Designing a minibinder for a bacterial prolyl isomerase

A tryptophan, with its broad indole ring, is the landmark of this site on a peptidyl-prolyl cis-trans isomerase from a Marinimicrobia bacterium. Other aromatic residues keep it company, and the surrounding loops carry polar and charged groups.

Target sequence: MNGELIIEDIIVGDGAEAENNSVITVNYTGWLRDGTKFDSSLNPGREPFRFTLGAGQVIKGWDEGVAGMKVGGKRKLTIPPIMGYGNRDMHVIPANATLVFEVELLVVE

Starting binder, a helical protein of 90 residues: MSFDDLLEAFEKLLNNDKIFEEFLKDEEERYQKWVEEGKISKKDAKEDIEMIRRKYDDAKKGEIPLETLASYLLMPKPAFENLIDKIESQ

Backbone model:
Amino acid sequence: MNGELIIEDIIVGDGAEAENNSVITVNYTGWLRDGTKFDSSLNPGREPFRFTLGAGQVIKGWDEGVAGMKVGGKRKLTIPPIMGYGNRDMHVIPANATLVFEVELLVVE
Amino acid sequence: MSFDDLLEAFEKLLNNDKIFEEFLKDEEERYQKWVEEGKISKKDAKEDIEMIRRKYDDAKKGEIPLETLASYLLMPKPAFENLIDKIESQ
Repeated sequence: MNGELIIEDIIVGDGAEAENNSVITVNYTGWLRDGTKFDSSLNPGREPFRFTLGAGQVIKGWDEGVAGMKVGGKRKLTIPPIMGYGNRDMHVIPANATLVFEVELLVVE
Repeated sequence: MSFDDLLEAFEKLLNNDKIFEEFLKDEEERYQKWVEEGKISKKDAKEDIEMIRRKYDDAKKGEIPLETLASYLLMPKPAFENLIDKIESQ
């Protein structure tokens, strides 16, 4: 588990597919393995997150785990540290953390 | 650095535009490299940089909480790492 990206479709979307180099917009929530929520695009003052898939803008687990989603889809990603923030203490995310995300694909541009 | 230490560091960021401007210059260079590699269009790179500055400005004006700025920057991993490096080097 600690060395493997786990991808689980909660909802398989029926819209446009997210491919590498797509500009996409998602909602997401992220937790540590113990259930501590560390971030969500749904928090007050936040908005859906727009990025270029596969560019290296985000952690590797996202670039690999979101590819192939279709608009309207929702995935649970369990991301090992090597595909996340690694062994560096990023404060809200401790060193060597396994991350759990739920990601909902809203738009493919 | 603990979560409280991170928030304290972001307070220092809002009180010292030089740190943010140095950070943003590094990010502009990173985005330019991505454009040269064909990974991100020039238009999207410009929009991303403008959004980072807008979030910073909104936080300075008190229009969004400091926690929201920190949270927004968390997902662009290279940007977050760069900002932490700059803050920690003070």

Nothing here was measured: all structures and outcomes are computational predictions. Each mutant is made from and compared with the baseline, the best design up to that point.

What does Glu88Arg do in the binder's fifth helix? Predicted affinity falls sharply. The glutamate forms a salt bridge with the target's Arg88, whereas the mutant cannot be placed reliably on the target. Turning an attraction into a meeting of positive charges is a likely cause, and the mutation is dropped.

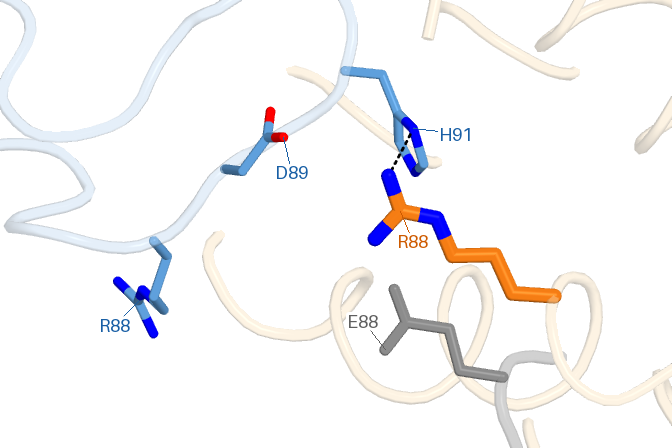
Binder Glu88Arg near target Arg88, Asp89 and His91, with the old side chain gray, the new one orange and target residues blue. The close-ups each come from a single predicted structure, whose polar contacts are dashed; some don't hold up in repeat predictions, and the text doesn't count them.

How do Asp48Gln and Lys77Tyr fare together? Predicted affinity falls a long way, and neither is kept. The binder's Asp48, in helix 3, hydrogen-bonds to target Gln57. Its Lys77, in helix 5, makes a backbone hydrogen bond to that glutamine and lies against target Ile59 and Tyr85. The mutant has no dependable binding arrangement, so either the lost charges or the bulky ring could be responsible.

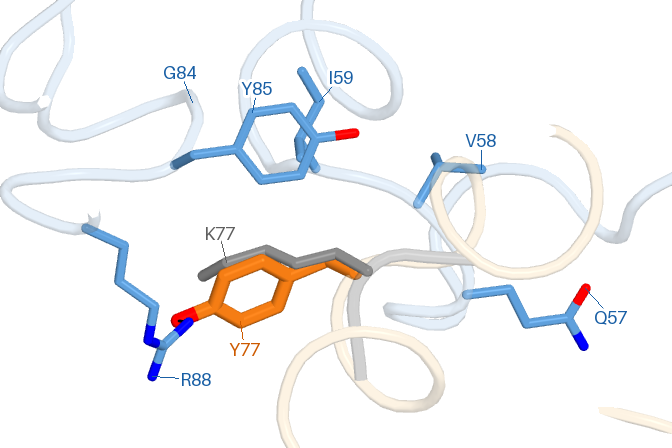
Binder Lys77Tyr beside target Gln57, Ile59 and Tyr85.

What about Met75Lys with Glu81Tyr? The pair brings a steep fall in predicted affinity and is discarded. Binder Met75 reaches from a loop into the pocket formed by target Tyr28, Phe49, Trp62 and Phe101, while binder Glu81 rests on target Met90. The mutant's position is uncertain. Burying a charged lysine among aromatic rings is probably costly, though the tyrosine may contribute.

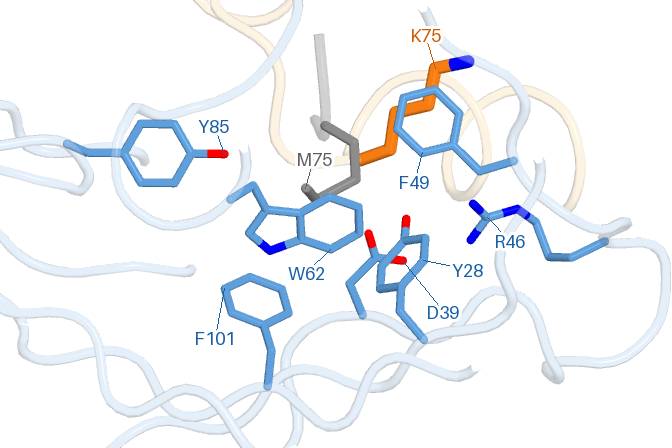
Binder Met75Lys among target Tyr28, Phe49, Trp62 and Phe101.

What comes of Leu6Asp and Leu74Ile? Again predicted affinity falls heavily, no trustworthy complex emerges, and the baseline stands. Binder Leu6, in helix 1, touches target His91. Binder Leu74, in helix 4, nestles against target Phe38, Asp39 and Val92, its backbone hydrogen-bonding to Tyr85. Aspartate puts charge at a nonpolar contact and isoleucine branches closer to the backbone, and either could spoil the fit.

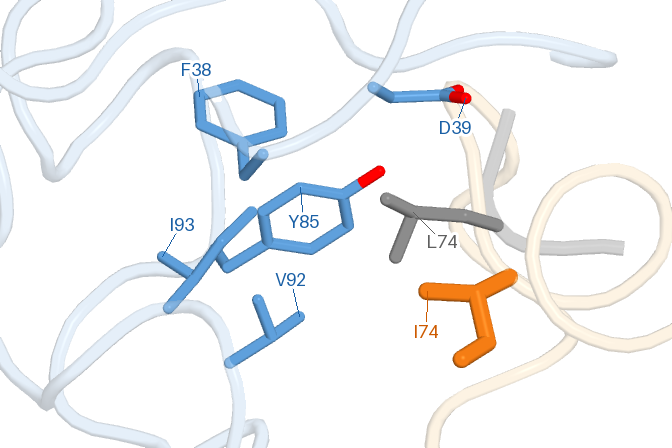
Binder Leu74Ile next to target Phe38, Asp39, Tyr85 and Val92.

Does Ile19Leu, in the binder's second helix, make a difference? Predicted affinity falls markedly, so the baseline is unchanged. Neither side chain holds a steady contact with the target. Elsewhere, binder Met75 trades target Tyr28 and Phe49 for Ile93, Pro76 gains contacts with target Tyr28 and Ile59, and Leu74 leaves target Asp39. The pocket-binding loop appears to shift, but the contacts do not reveal why.

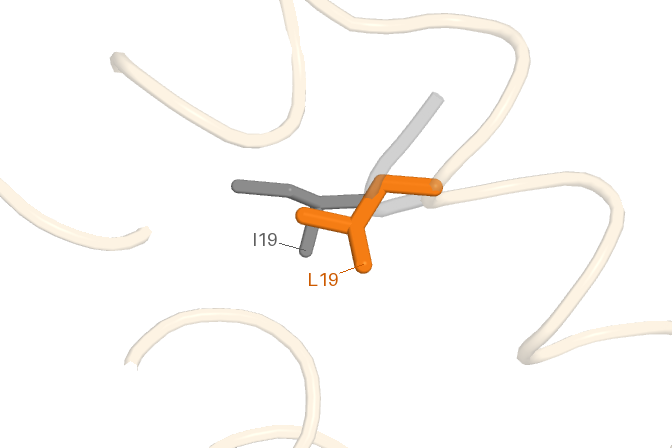
Binder Ile19Leu, with no target residue close enough to draw.

And if Ile19Leu comes with Pro76Gln? Predicted affinity rises greatly, and both mutations enter the baseline. Binder Leu19 still makes no steady target contact. In the loop, Gln76 keeps the proline's contact with target Phe49 and adds a hydrogen bond to target Gln57, which proline's side chain cannot offer. Binder Met75 also reaches target Ile59, while Ile40 leaves target Gln57. Since Ile19Leu alone is unfavorable, the glutamine appears to drive the gain, though it is never tested without the leucine.

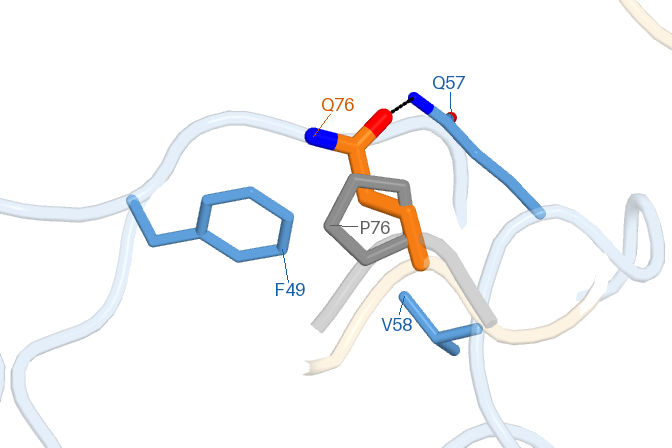
Binder Pro76Gln with target Phe49, Gln57 and Val58.

What happens with Met1Gln at the binder's amino terminus? Predicted affinity rises, and the mutation is carried forward. The methionine leans on target His91, whereas the glutamine only grazes His91 and Asp89. Farther away, binder Met75 gains a backbone hydrogen bond with target Ile59 and Phe80 meets target Tyr85, although Glu81 and Ile84 lose contacts and Asp44 nears the like-charged target Glu109. Any benefit may come from this resettling, since the local contacts do not explain it.

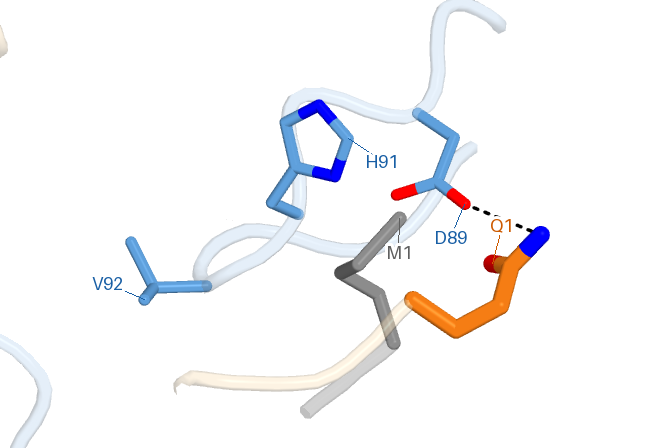
Binder Met1Gln near target Asp89, His91 and Val92.

How does Ala9Leu in helix 1 perform? Predicted affinity holds about level. The binder's alanine has no lasting contact with the target, and the longer leucine reaches target His91. An extra touch at this edge of the site seems to be worth little, and the alanine stays.

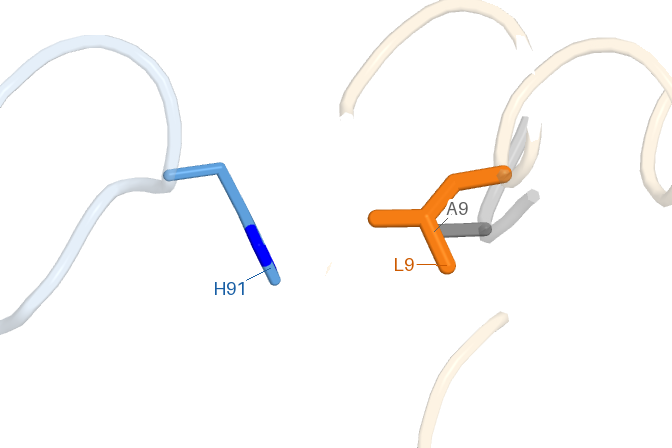
Binder Ala9Leu beside target His91.

What follows from Tyr72Arg in helix 4? Predicted affinity falls, and the baseline keeps its tyrosine. Both side chains lie against target Phe49, but the arginine brings positive charge near target Arg46 and Arg50. Despite some new contacts elsewhere, binder Asp48 loses its salt bridge to target Arg50 and Leu74 parts from target Asp39. An aromatic ring plausibly suits this neighborhood better.

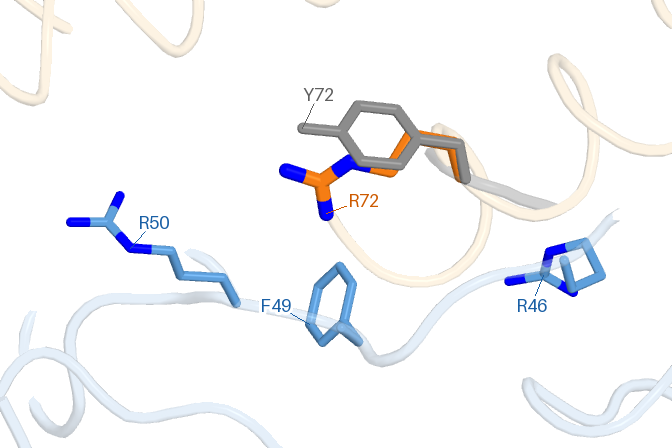
Binder Tyr72Arg near target Arg46, Phe49 and Arg50.

What is the effect of Tyr72Gln with Leu73Gln? There is a large fall in predicted affinity, and both are rejected. Binder Gln72 still meets target Phe49, but Gln73 loses the leucine's faint touch on target Tyr85. Binder Glu67 gains contacts with target Gly45 and Arg46, while Leu6 leaves target His91 and Val92, and Asp44 loses its salt bridge with target Arg50. Making these neighbors polar may unsettle helix 4, though their separate effects are unknown.

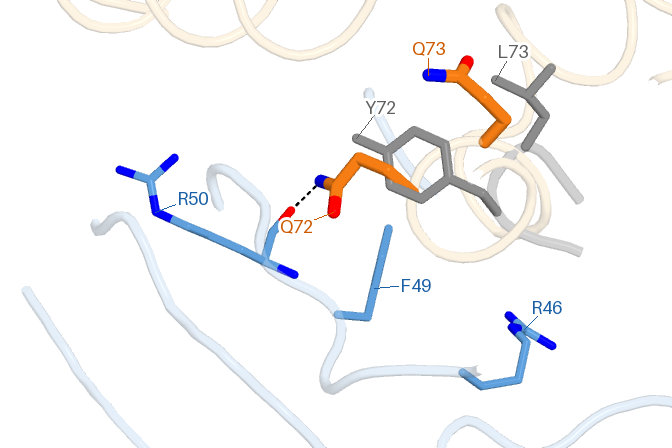
Binder Tyr72Gln and Leu73Gln, with target Arg46, Phe49 and Arg50.

What do Glu81Leu and Glu88Tyr bring to helix 5? Predicted affinity hardly moves, and neither is adopted. Binder position 81 exchanges target Tyr85 for Arg88 and Met90. Binder position 88 gives up its salt bridge with target Arg88, instead touching and hydrogen-bonding to target His91. Binder Met75 gains target Phe49 but loses its backbone bond to Ile59. Gains and losses may cancel, and the salt bridge appears replaceable in this combination.

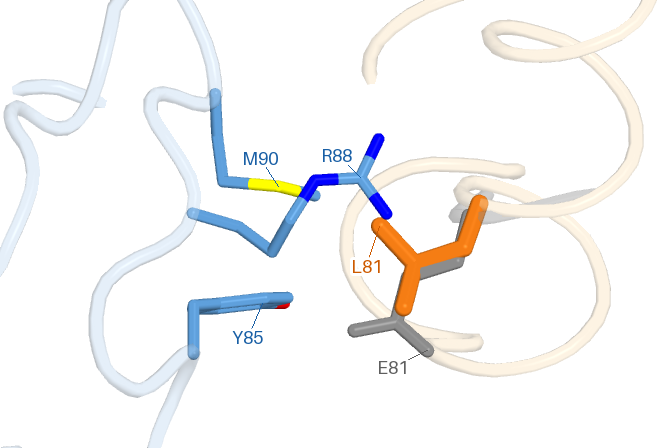
Binder Glu81Leu beside target Tyr85, Arg88 and Met90.

Where do Trp34Gln and Met75Ser lead? Predicted affinity falls far below the baseline, which is retained. In helix 2, binder Gln34 preserves the tryptophan's hydrogen bond to the backbone of target Ala55 but no longer covers Gly56 and Gln57. Binder Ser75 touches only target Phe49, giving up the methionine's contacts with Tyr28, Ile59, Trp62 and Phe101. An emptied pocket is a likely cost, but both mutations remove nonpolar surface, so neither can take the blame alone.

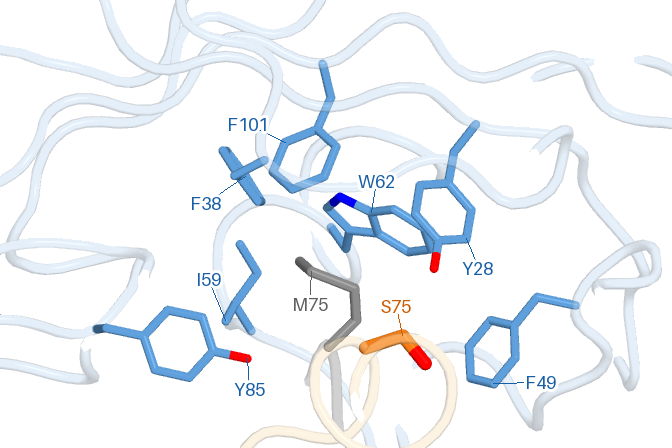
Binder Met75Ser among target Tyr28, Phe49, Ile59, Trp62 and Phe101.

How does the design respond to Glu47Gln in helix 3? Predicted affinity is essentially unchanged, and the glutamate remains. Its salt bridge with target Arg50 becomes a hydrogen bond. Binder Asp44 and Asp48 also pair with that arginine, which may make this particular charge dispensable.

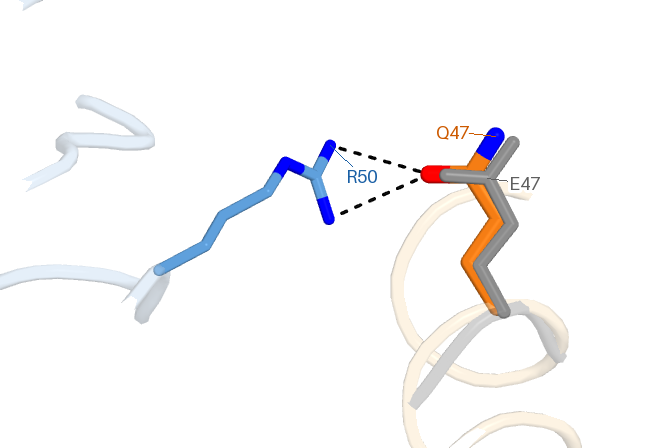
Binder Glu47Gln facing target Arg50.

What does Lys77Gly do? Predicted affinity falls, so the mutation is set aside. In this baseline the binder's lysine lies along target Ile59 and Tyr85 and hydrogen-bonds to the backbone of target Gly84. Glycine merely brushes the area. The loss probably reflects the missing chain and its polar tip, and glycine may also loosen helix 5.

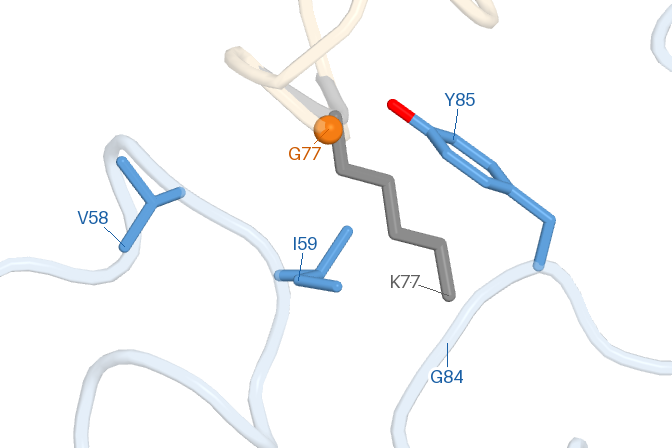
Binder Lys77Gly near target Ile59, Gly84 and Tyr85.

How does Phe3Trp work out in helix 1? Predicted affinity rises, and the tryptophan joins the baseline. The binder's phenylalanine only skims target Val92. Tryptophan sits firmly against it and hydrogen-bonds to the backbone of target Phe38, although binder Met75 loses touch with target Tyr28. The larger ring, with an NH donor that phenylalanine lacks, likely accounts for the gain.

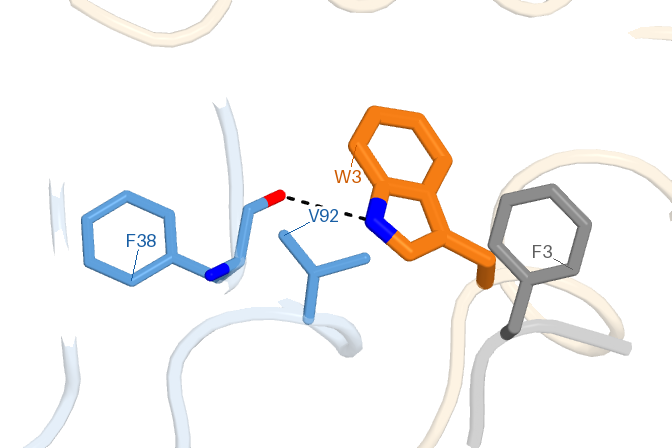
Binder Phe3Trp with target Phe38 and Val92.

What about Lys39Tyr, in the loop after helix 2? Predicted affinity stays much the same, and the lysine is kept. Either binder side chain rests on target Ala55, so the ring finds no new partner. Binder Ser2 and Asp5 pick up contacts with target His91, to no evident benefit.

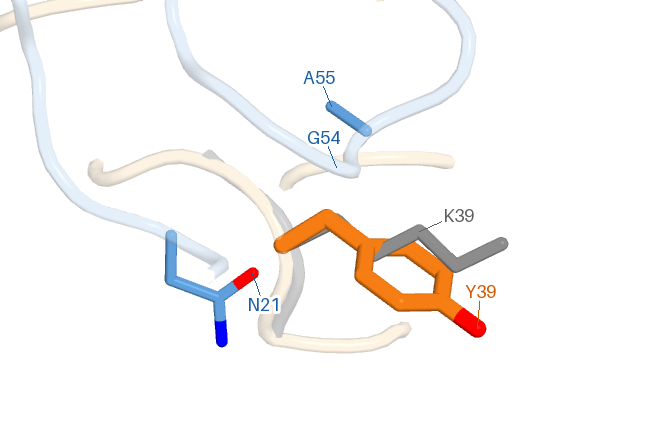
Binder Lys39Tyr near target Asn21, Gly54 and Ala55.

The best design overall carries Met1Gln, Phe3Trp, Ile19Leu and Pro76Gln. Its interface is modelled with confidence, and its predicted affinity is far above that of the start.

Final binder: QSWDDLLEAFEKLLNNDKLFEEFLKDEEERYQKWVEEGKISKKDAKEDIEMIRRKYDDAKKGEIPLETLASYLLMQKPAFENLIDKIESQ

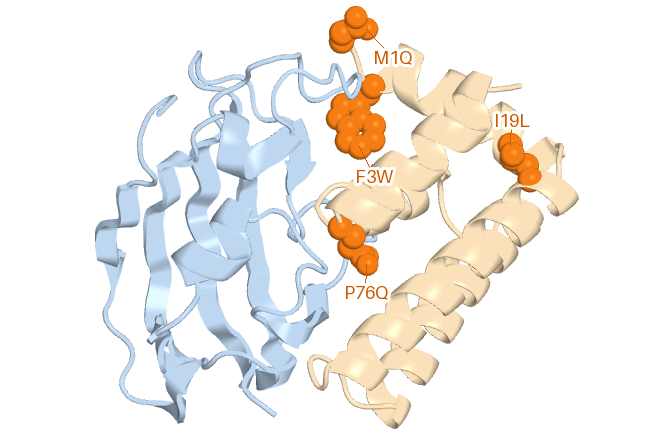
The final complex, with the target pale blue, the binder pale orange and side chains that differ from the start as orange spheres.

So what does this target want from a binder? The predictions favor a nonpolar core, with binder Met75 against target Phe38, Ile59, Trp62 and Phe101, and binder Leu74 alongside. Around it they favor an aromatic residue at binder position 72 by target Phe49, a glutamine at 76 to hydrogen-bond with target Gln57, and a long lysine at 77 to reach target Gly84. On the flanks, binder Trp3 and Trp34 each combine a broad ring with a hydrogen bond to the target's backbone. Acidic binder residues complement target Arg50 and Arg88, though not every salt bridge seems necessary.

The predictions disfavor positive charge facing those arginines and glycine at binder position 77. Charged or small polar residues at 75 also look risky, though they are tested only alongside other mutations. Extra bulk at binder positions 9 and 39 adds little, while even a conservative change away from the interface, as at position 19, can alter predicted affinity considerably.